The target was a BLUF domain-containing protein from Sphingobium sp. SCG-1.

Target sequence: MLSNILPNLMHLKDPFRDGRYLGPAKGEAMRQIVYLSKATIAGDEADLAAIFDQSRHNNAIDGVTGLLWFEGGWFLQAFEGPAESVAPTFARIRADTRHTNITILVDRPISQREFGTWTMGRFRPGEEADDDAKMKRLLINATDEVSGLFLKMLERTT

Starting minibinder sequence: SLTPLEKRVLKAINHLKALMKKYPDNPRVLGMLKFGIHVLRLLGRSAIKTGIEPDKDFFQEFADFIEKRVNRIVKAQEAQ

In silico complex, binder last:
Amino acid sequence: MLSNILPNLMHLKDPFRDGRYLGPAKGEAMRQIVYLSKATIAGDEADLAAIFDQSRHNNAIDGVTGLLWFEGGWFLQAFEGPAESVAPTFARIRADTRHTNITILVDRPISQREFGTWTMGRFRPGEEADDDAKMKRLLINATDEVSGLFLKMLERTT
Amino acid sequence: SLTPLEKRVLKAINHLKALMKKYPDNPRVLGMLKFGIHVLRLLGRSAIKTGIEPDKDFFQEFADFIEKRVNRIVKAQEAQ
């Protein structure tokens, strides 16, 4: 009966196949991916700053918006943008050796952006209230499914 | 007739369900555990869909991460 954990595919097929676009033509086809992965790095301040600096520049050029969260050796990221940008961005993420076991939680078309920019956050002991407030602002336009993943990561003791 | 992958996912889920029984009247702990179980189901579905199995300890490592968060909640509640 545990096959009940298998009812449906969680992501849509890639609308591009063999260099030909096969999905519905929407004129502004945007794609959103949310994944969880296990860090292979310690995730100290220098590690995370390097990730932030590299990703922020690349994502701004590629029109990718989203949120990357790091806590306890785990990365959770939602990122979105034109399908032509999202596919190669995810390929670079899959090839990045700073994490492993990359597991897609959400992969869907979207009609409008749910994040204003691309940014990164991490668990900071003693800064929980500030981090929670920032996260809630970043998630104001996200769907309940996506925002729920991040907000539960932030749930604290206070 | 569970596959090895399904057994590993179930074992991690049952770990968190056992913790729920230890804290039946603690809404913050129960909320965290329900979240962990929800994510474990998503992780299992993704692995089956893609055919890319995580390392054998992956699901248990996630359950352990959720348990650490539960322990922080309980410790803070016991302090005040």
């Amino acid at each position: 009966m545990l096959s009940n954990i298998l009812p449906n595919l969680m992501h849509l097929k890639d609308p591009f196949r063999d260099g030909r676009y096969l999905g519905p033509a929407k004129g502004e086809a945007m794609r959103q991916i949310v994944y969880l992965s296990k860090a292979t790095i310690a995730g100290d301040e220098a590690d995370l700053a390097a990730i932030f600096d590299q990703s922020r520049h690349n994502n701004a050029i590629d029109g990718v918006t989203g949120l990357l969260w790091f806590e306890g050796g785990w990365f959770l990221q939602a990122f979105e943008g034109p399908a032509e940008s999202v596919a190669p961005t995810f390929a670079r993420i899959r090839a990045d050796t700073r994490h492993t076991n990359i597991t897609i939680l959400v992969d869907r078309p979207i009609s409008q952006r749910e994040f204003g920019t691309w940014t990164m956050g991490r668990f900071r002991p003693g800064e929980e209230a500030d981090d929670d407030a920032k996260m809630k602002r970043l998630l104001i336009n996200a769907t309940d499914e996506v925002s729920g993943l991040f907000l539960k990561m932030l749930e604290r003791t206070t | 007739s569970l596959t090895p992958l399904e057994k590993r996912v179930l074992k991690a889920i049952n770990h968190l369900k056992a913790l729920m029984k230890k804290y039946p009247d603690n809404p913050r702990v129960l909320g965290m555990l329900k979240f962990g179980i929800h994510v474990l189901r998503l992780l299992g579905r993704s692995a089956i869909k893609t055919g890319i199995e995580p390392d054998k300890d992956f699901f248990q490592e996630f359950a352990d991460f959720i348990e650490k968060r539960v322990n922080r909640i309980v410790k803070a509640q016991e302090a005040q």

All complexes were modeled, and the binding outcomes drawn from them are predictions rather than measurements.

The binder mutation E61G was predicted to destabilize the complex relative to the starting design, which remained the template. In helix 3, E61 had grazed target K38 and W74, whereas glycine made no lasting contact. Binder S46 and D55 also lost hydrogen bonds, perhaps because glycine, a poor helix former, loosened the surrounding structure.

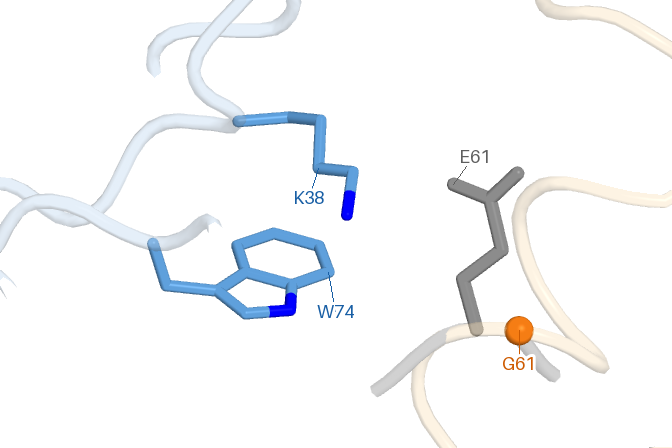
E61G beside target K38 and W74, with the old side chain in gray, the new one in orange and target residues in blue. Only one of the repeated predictions is pictured each time, with dashes for its possible hydrogen bonds; the text goes by what most predictions agree on, which may be fewer bonds.

L42I+P54S was also predicted to be destabilizing. In helix 2, I42 settled against target L105, but its neighbor L43 lost that contact. In the following loop, serine gave up proline's light touch on target N101, and the binder's D55 lost its backbone hydrogen bond there. Proline's rigidity may have supported the loop, although neither mutation was tested alone.

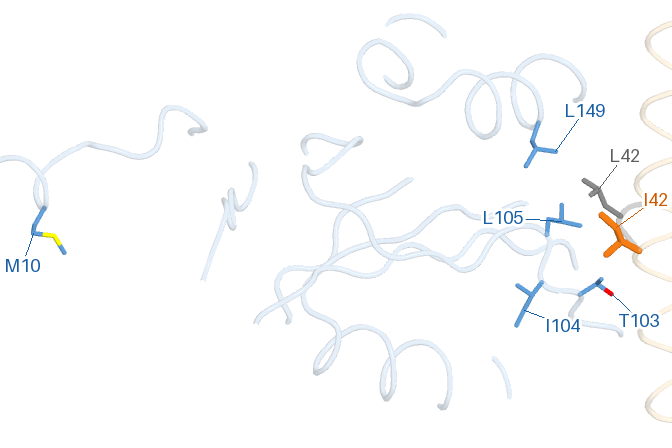
L42I among target M10, T103, I104, L105 and L149.

For D55Y, the prediction was a large destabilization. The loop aspartate had been hydrogen-bonded to target N101, while tyrosine only skimmed N101 and nearby K38. Binder S46 also lost its bond to the backbone of target I104. A short polar side chain probably suited the asparagine amide better than a bulky ring did.

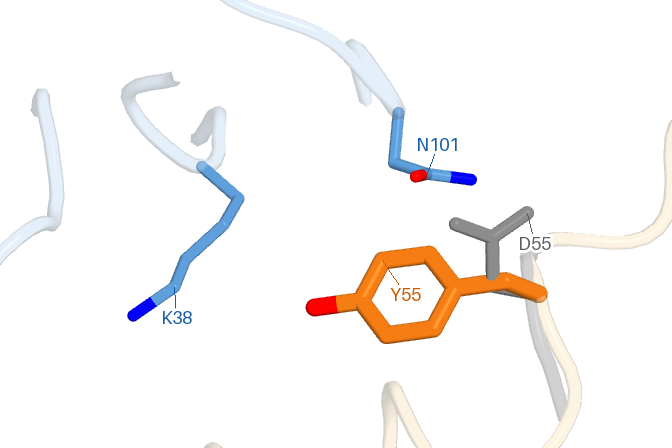
D55Y with target K38 and N101.

G31D+R72Q was predicted to destabilize the complex. D31 in helix 2 gained a salt bridge to target K152 but lay near the like charge of target E155. In helix 3, Q72 lost arginine's salt bridge to target E71. Both mutations made the binder more negative near acidic target residues, which may have outweighed the new pairing.

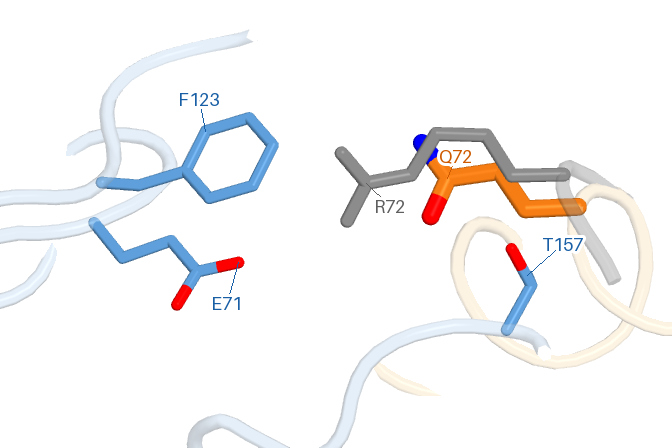
R72Q with target E71, F123 and T157.

With V9I in helix 1, the complex was predicted to be less stable. Neither side chain held a consistent contact with the target. Binder D55 lost its backbone hydrogen bond to target N101, but the contacts did not show how so small a mutation led to this.

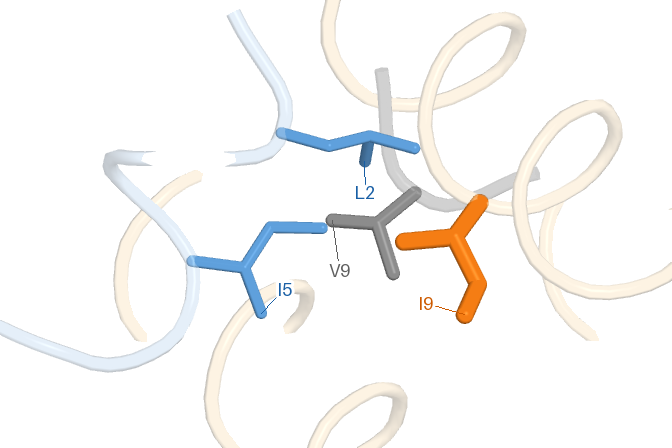
V9I near target L2 and I5.

S46M+D55Y was predicted to destabilize the complex severely, and the variant could not be placed reliably on the target. The pair replaced small polar residues that had bonded to the target's I104 backbone and to N101. Since D55Y alone had been very unfavorable, the effect of methionine in helix 2 remained uncertain.

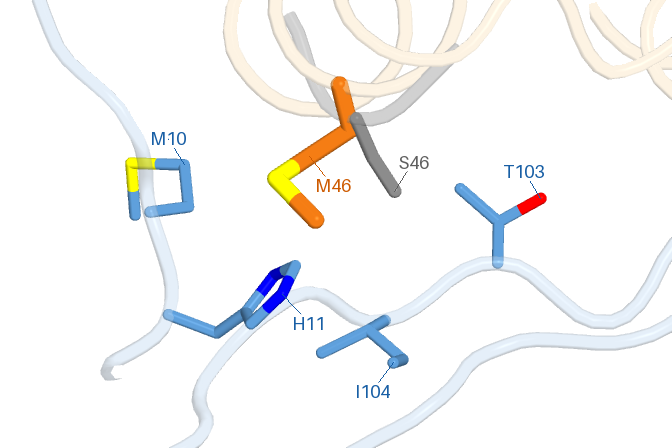
S46M, laid onto the template's pose, with target M10, H11, T103 and I104.

K49L left predicted stability essentially unchanged and was not retained. Neither residue at this helix 2 position engaged the target consistently. The binder did shift, bringing its L42 onto target L105 and drawing its R28 off target T158, changes that may have offset each other.

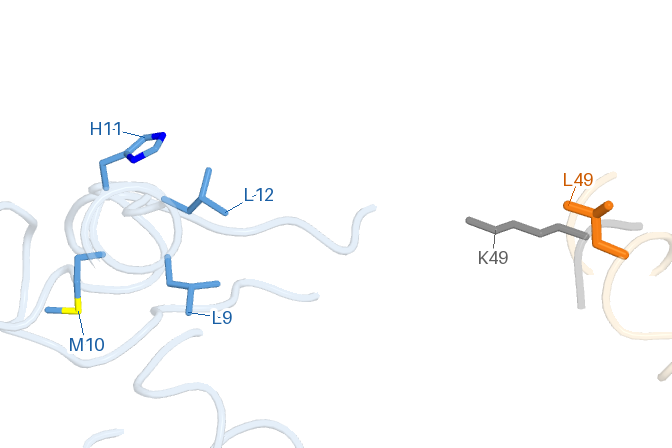
K49L near target L9, M10, H11 and L12.

The helix 3 variant F58M+E61L was predicted to destabilize the complex. M58 kept phenylalanine's contacts with target W74 and N101 and added target K38, which L61 only brushed. The binder moved, gaining some packing while its F35 left target M153. A flexible chain may have matched the tryptophan less well than an aromatic ring, but losing the acid at 61 could also have been responsible.

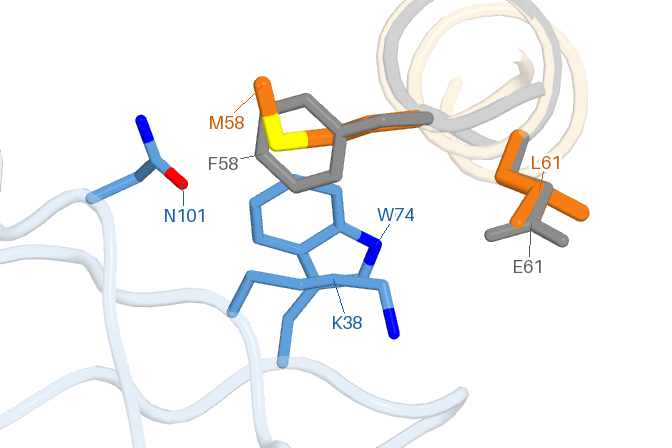
F58M+E61L with target K38, W74 and N101, the old binder laid onto the new pose.

Destabilization was likewise predicted for I52T+E61K. The loop mutation removed a faint contact with target R94, and K61 stayed at the fringe of target K38 and W74. Reversing the charge near K38 plausibly turned a weak attraction into repulsion, though the two mutations were not separated.

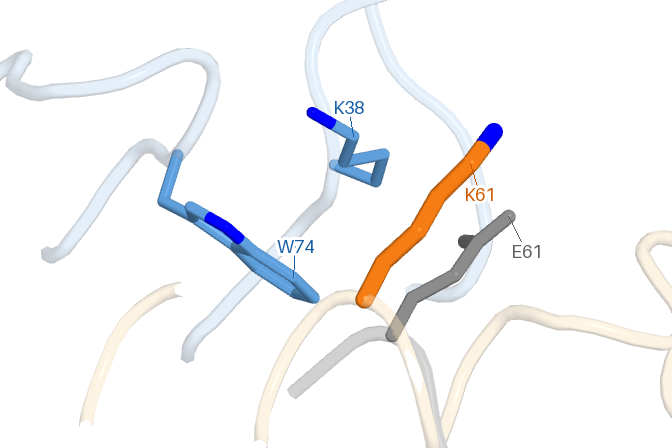
E61K beside target K38 and W74.

L10M+K49L was predicted to be roughly neutral, so the template stood. Neither position, in helices 1 and 2 respectively, had a regular target partner before or after. Elsewhere, binder R28 exchanged its contacts with target T158 for a salt bridge to target E155, and packing was both gained and lost.

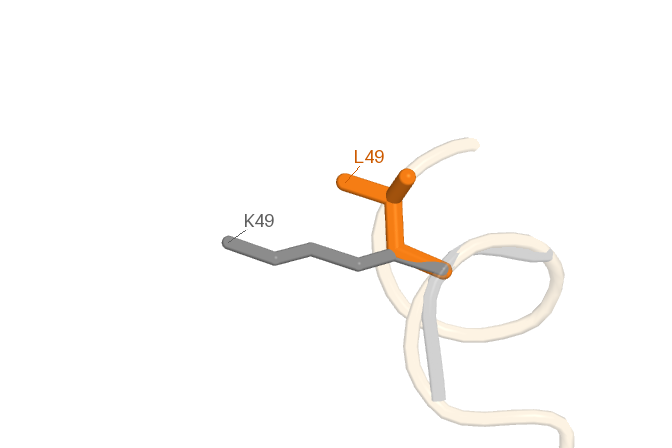
K49L, the old binder laid onto the new pose, with no target residue close enough to be drawn.

In helix 2, S46K+K49Y was predicted to destabilize the complex. Serine's hydrogen bond to the target backbone at I104 gave way to one from lysine at I102, while Y49 found no lasting partner. Binder D55 lost its bonds to target N101, and binder L43 left target L105. The long lysine may have disturbed a close fit that serine allowed, although tyrosine could have contributed.

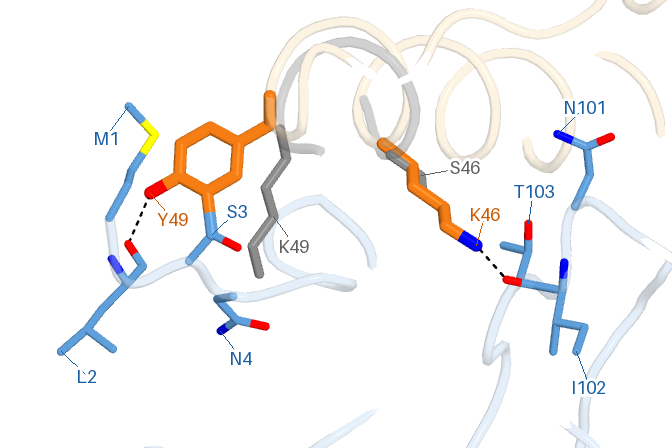
S46K+K49Y with target M1 to N4 and N101 to T103, the old binder laid onto the new pose.

E6W+R45M made little difference to predicted stability and was not carried forward. These positions in helices 1 and 2 made no sustained target contact in either form. Binder D55 lost its hydrogen bonds to target N101 here too, so their loss did not always bring a penalty.

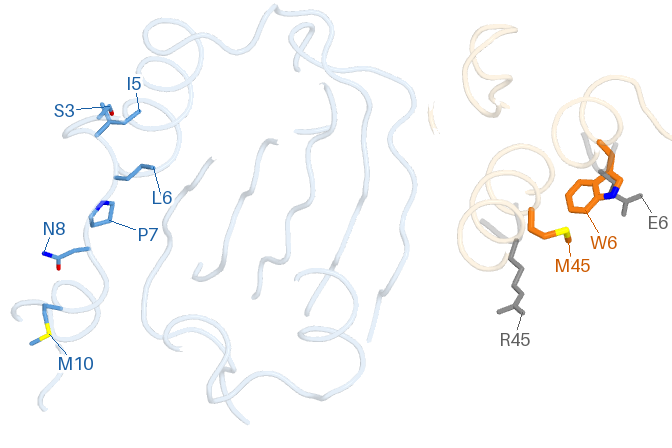
E6W+R45M near target S3, I5, L6, P7, N8 and M10.

G31W+D55Q was predicted to be strongly destabilizing, and no dependable binding arrangement emerged. G31 had lain close to target K152, where tryptophan might have lacked room. Glutamine lengthened and neutralized the side chain that had bonded to target N101. Either change could have accounted for the result.

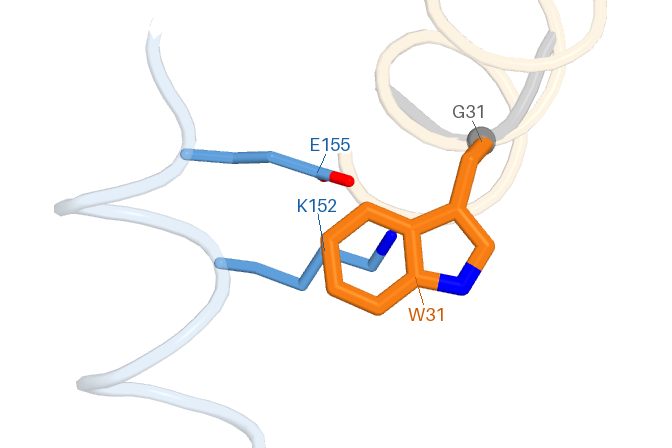
G31W, laid onto the template's pose, with target K152 and E155.

F35H+E61D was predicted to stabilize the complex greatly and became the template. In helix 2, histidine preserved phenylalanine's packing against target L149, K152 and M153 and added a hydrogen bond to the M153 backbone. The shorter D61 kept the negative charge and rested against target W74, which glutamate had only grazed. Binder D55 gained packing on target N101, although binder R28 and R69 lost bonds to target T158 and K152, respectively. A polar ring may have suited a patch offering both nonpolar side chains and exposed backbone, but the gain could not be assigned to either mutation alone.

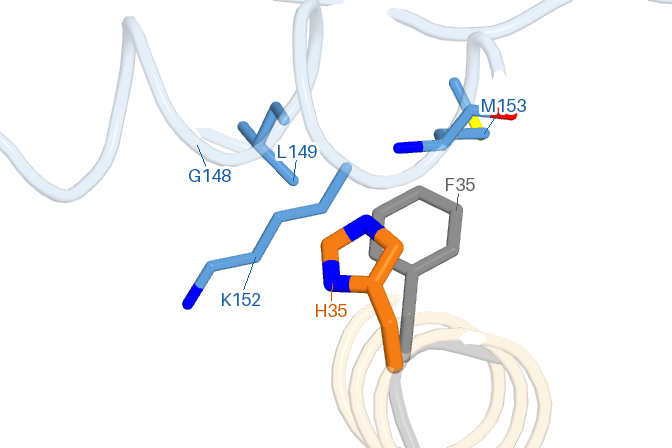
F35H among target G148, L149, K152 and M153.

On this new template, P54H+F58T was predicted to destabilize the complex sharply, leaving the binder's placement uncertain. P54 had rested on target N101, and F58 had spanned target W74, N101 and T103. Threonine was probably too small to cover that surface, and replacing proline may also have loosened the loop.

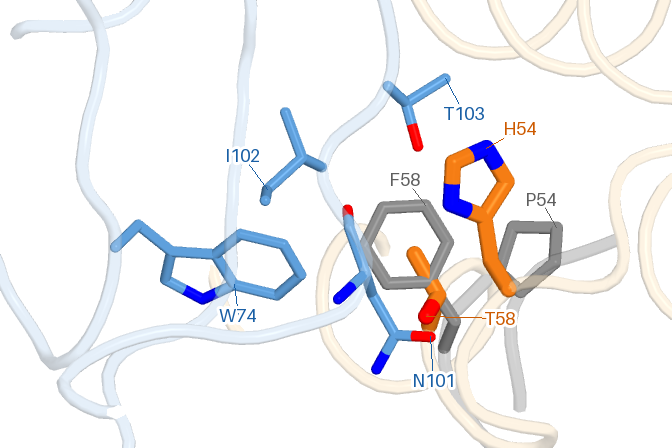
P54H+F58T, laid onto the template's pose, with target W74, N101, I102 and T103.

R69K in helix 3 brought a large predicted stabilization and was added to the template. Arginine had formed a salt bridge with target E71 and hydrogen bonds to the target backbone at M153 and L154. Lysine gave up L154 but kept the E71 and M153 interactions, packed against M153 and gained a salt bridge to target E155. Because the charge was unchanged, the benefit probably came from geometry, with the compact ammonium group fitting between the glutamates.

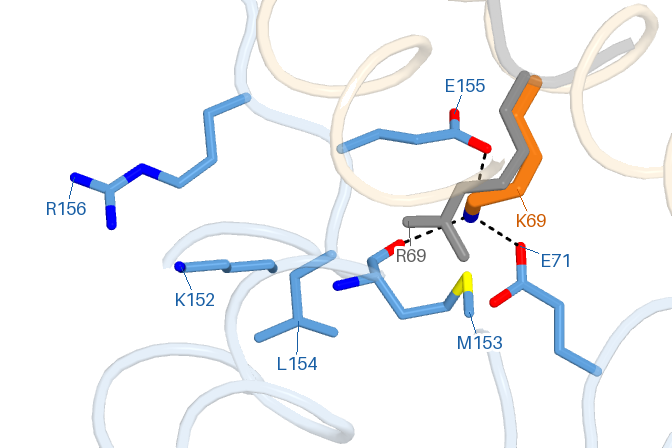
R69K with target E71, K152, M153, L154, E155 and R156.

I73E, one turn farther along helix 3, was predicted to destabilize the complex markedly and was discarded. Isoleucine had lain against target E155, whereas glutamate made no persistent contact. The mutation likely both removed nonpolar packing and introduced repulsion from that acidic residue.

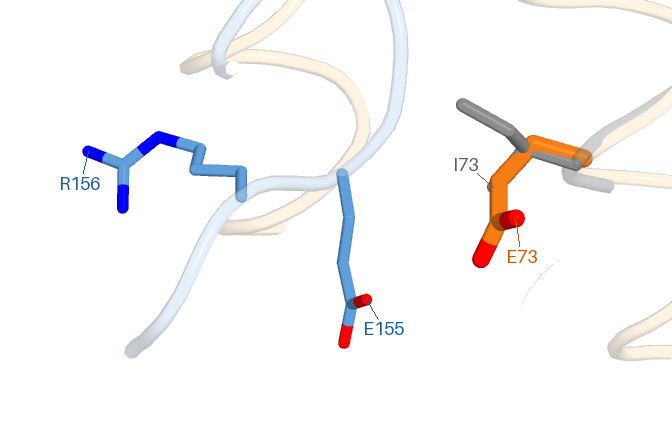
I73E beside target E155 and R156.

The best design overall carried F35H+E61D+R69K. Its interface was modeled with confidence, and its complex was predicted to be far more stable than that of the starting design.

Final sequence: SLTPLEKRVLKAINHLKALMKKYPDNPRVLGMLKHGIHVLRLLGRSAIKTGIEPDKDFFQDFADFIEKKVNRIVKAQEAQ

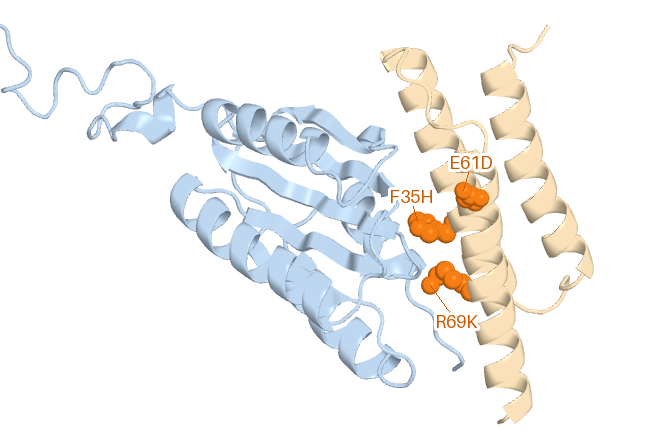
The whole final complex, with the target in pale blue, the binder in pale orange and the side chains of F35H+E61D+R69K as orange spheres.

Taken together, the predictions favored a binder with a nonpolar center: L43 against target L36, T103 and L105, and aromatic F58, F62 and F65 around target W74. Of these binder positions only 58 was varied, always with another mutation, so their importance was inferred mainly from contacts. Alongside them, the favored combination was a short acid at binder 61, against target W74, and histidine at binder 35, against target L149, K152 and M153. The histidine's packing persisted in the final model, although its hydrogen bond did not.

At one edge, the predictions favored keeping the binder's small polar S46 for the backbone of target I104, and its P54 and D55 for target N101. At the other, acidic target E71 and E155 were best met by lysine at binder 69, arginine at 72 and nonpolar isoleucine at 73. Mutations at binder 6, 10, 45 and 49 offered no predicted gain. The changes to avoid, several judged only in pairs, were bulky or long residues at binder 31, 46 and 55, loss of the proline at 54, the ring at 58 or the acid at 61, and added negative charge near the target's glutamates.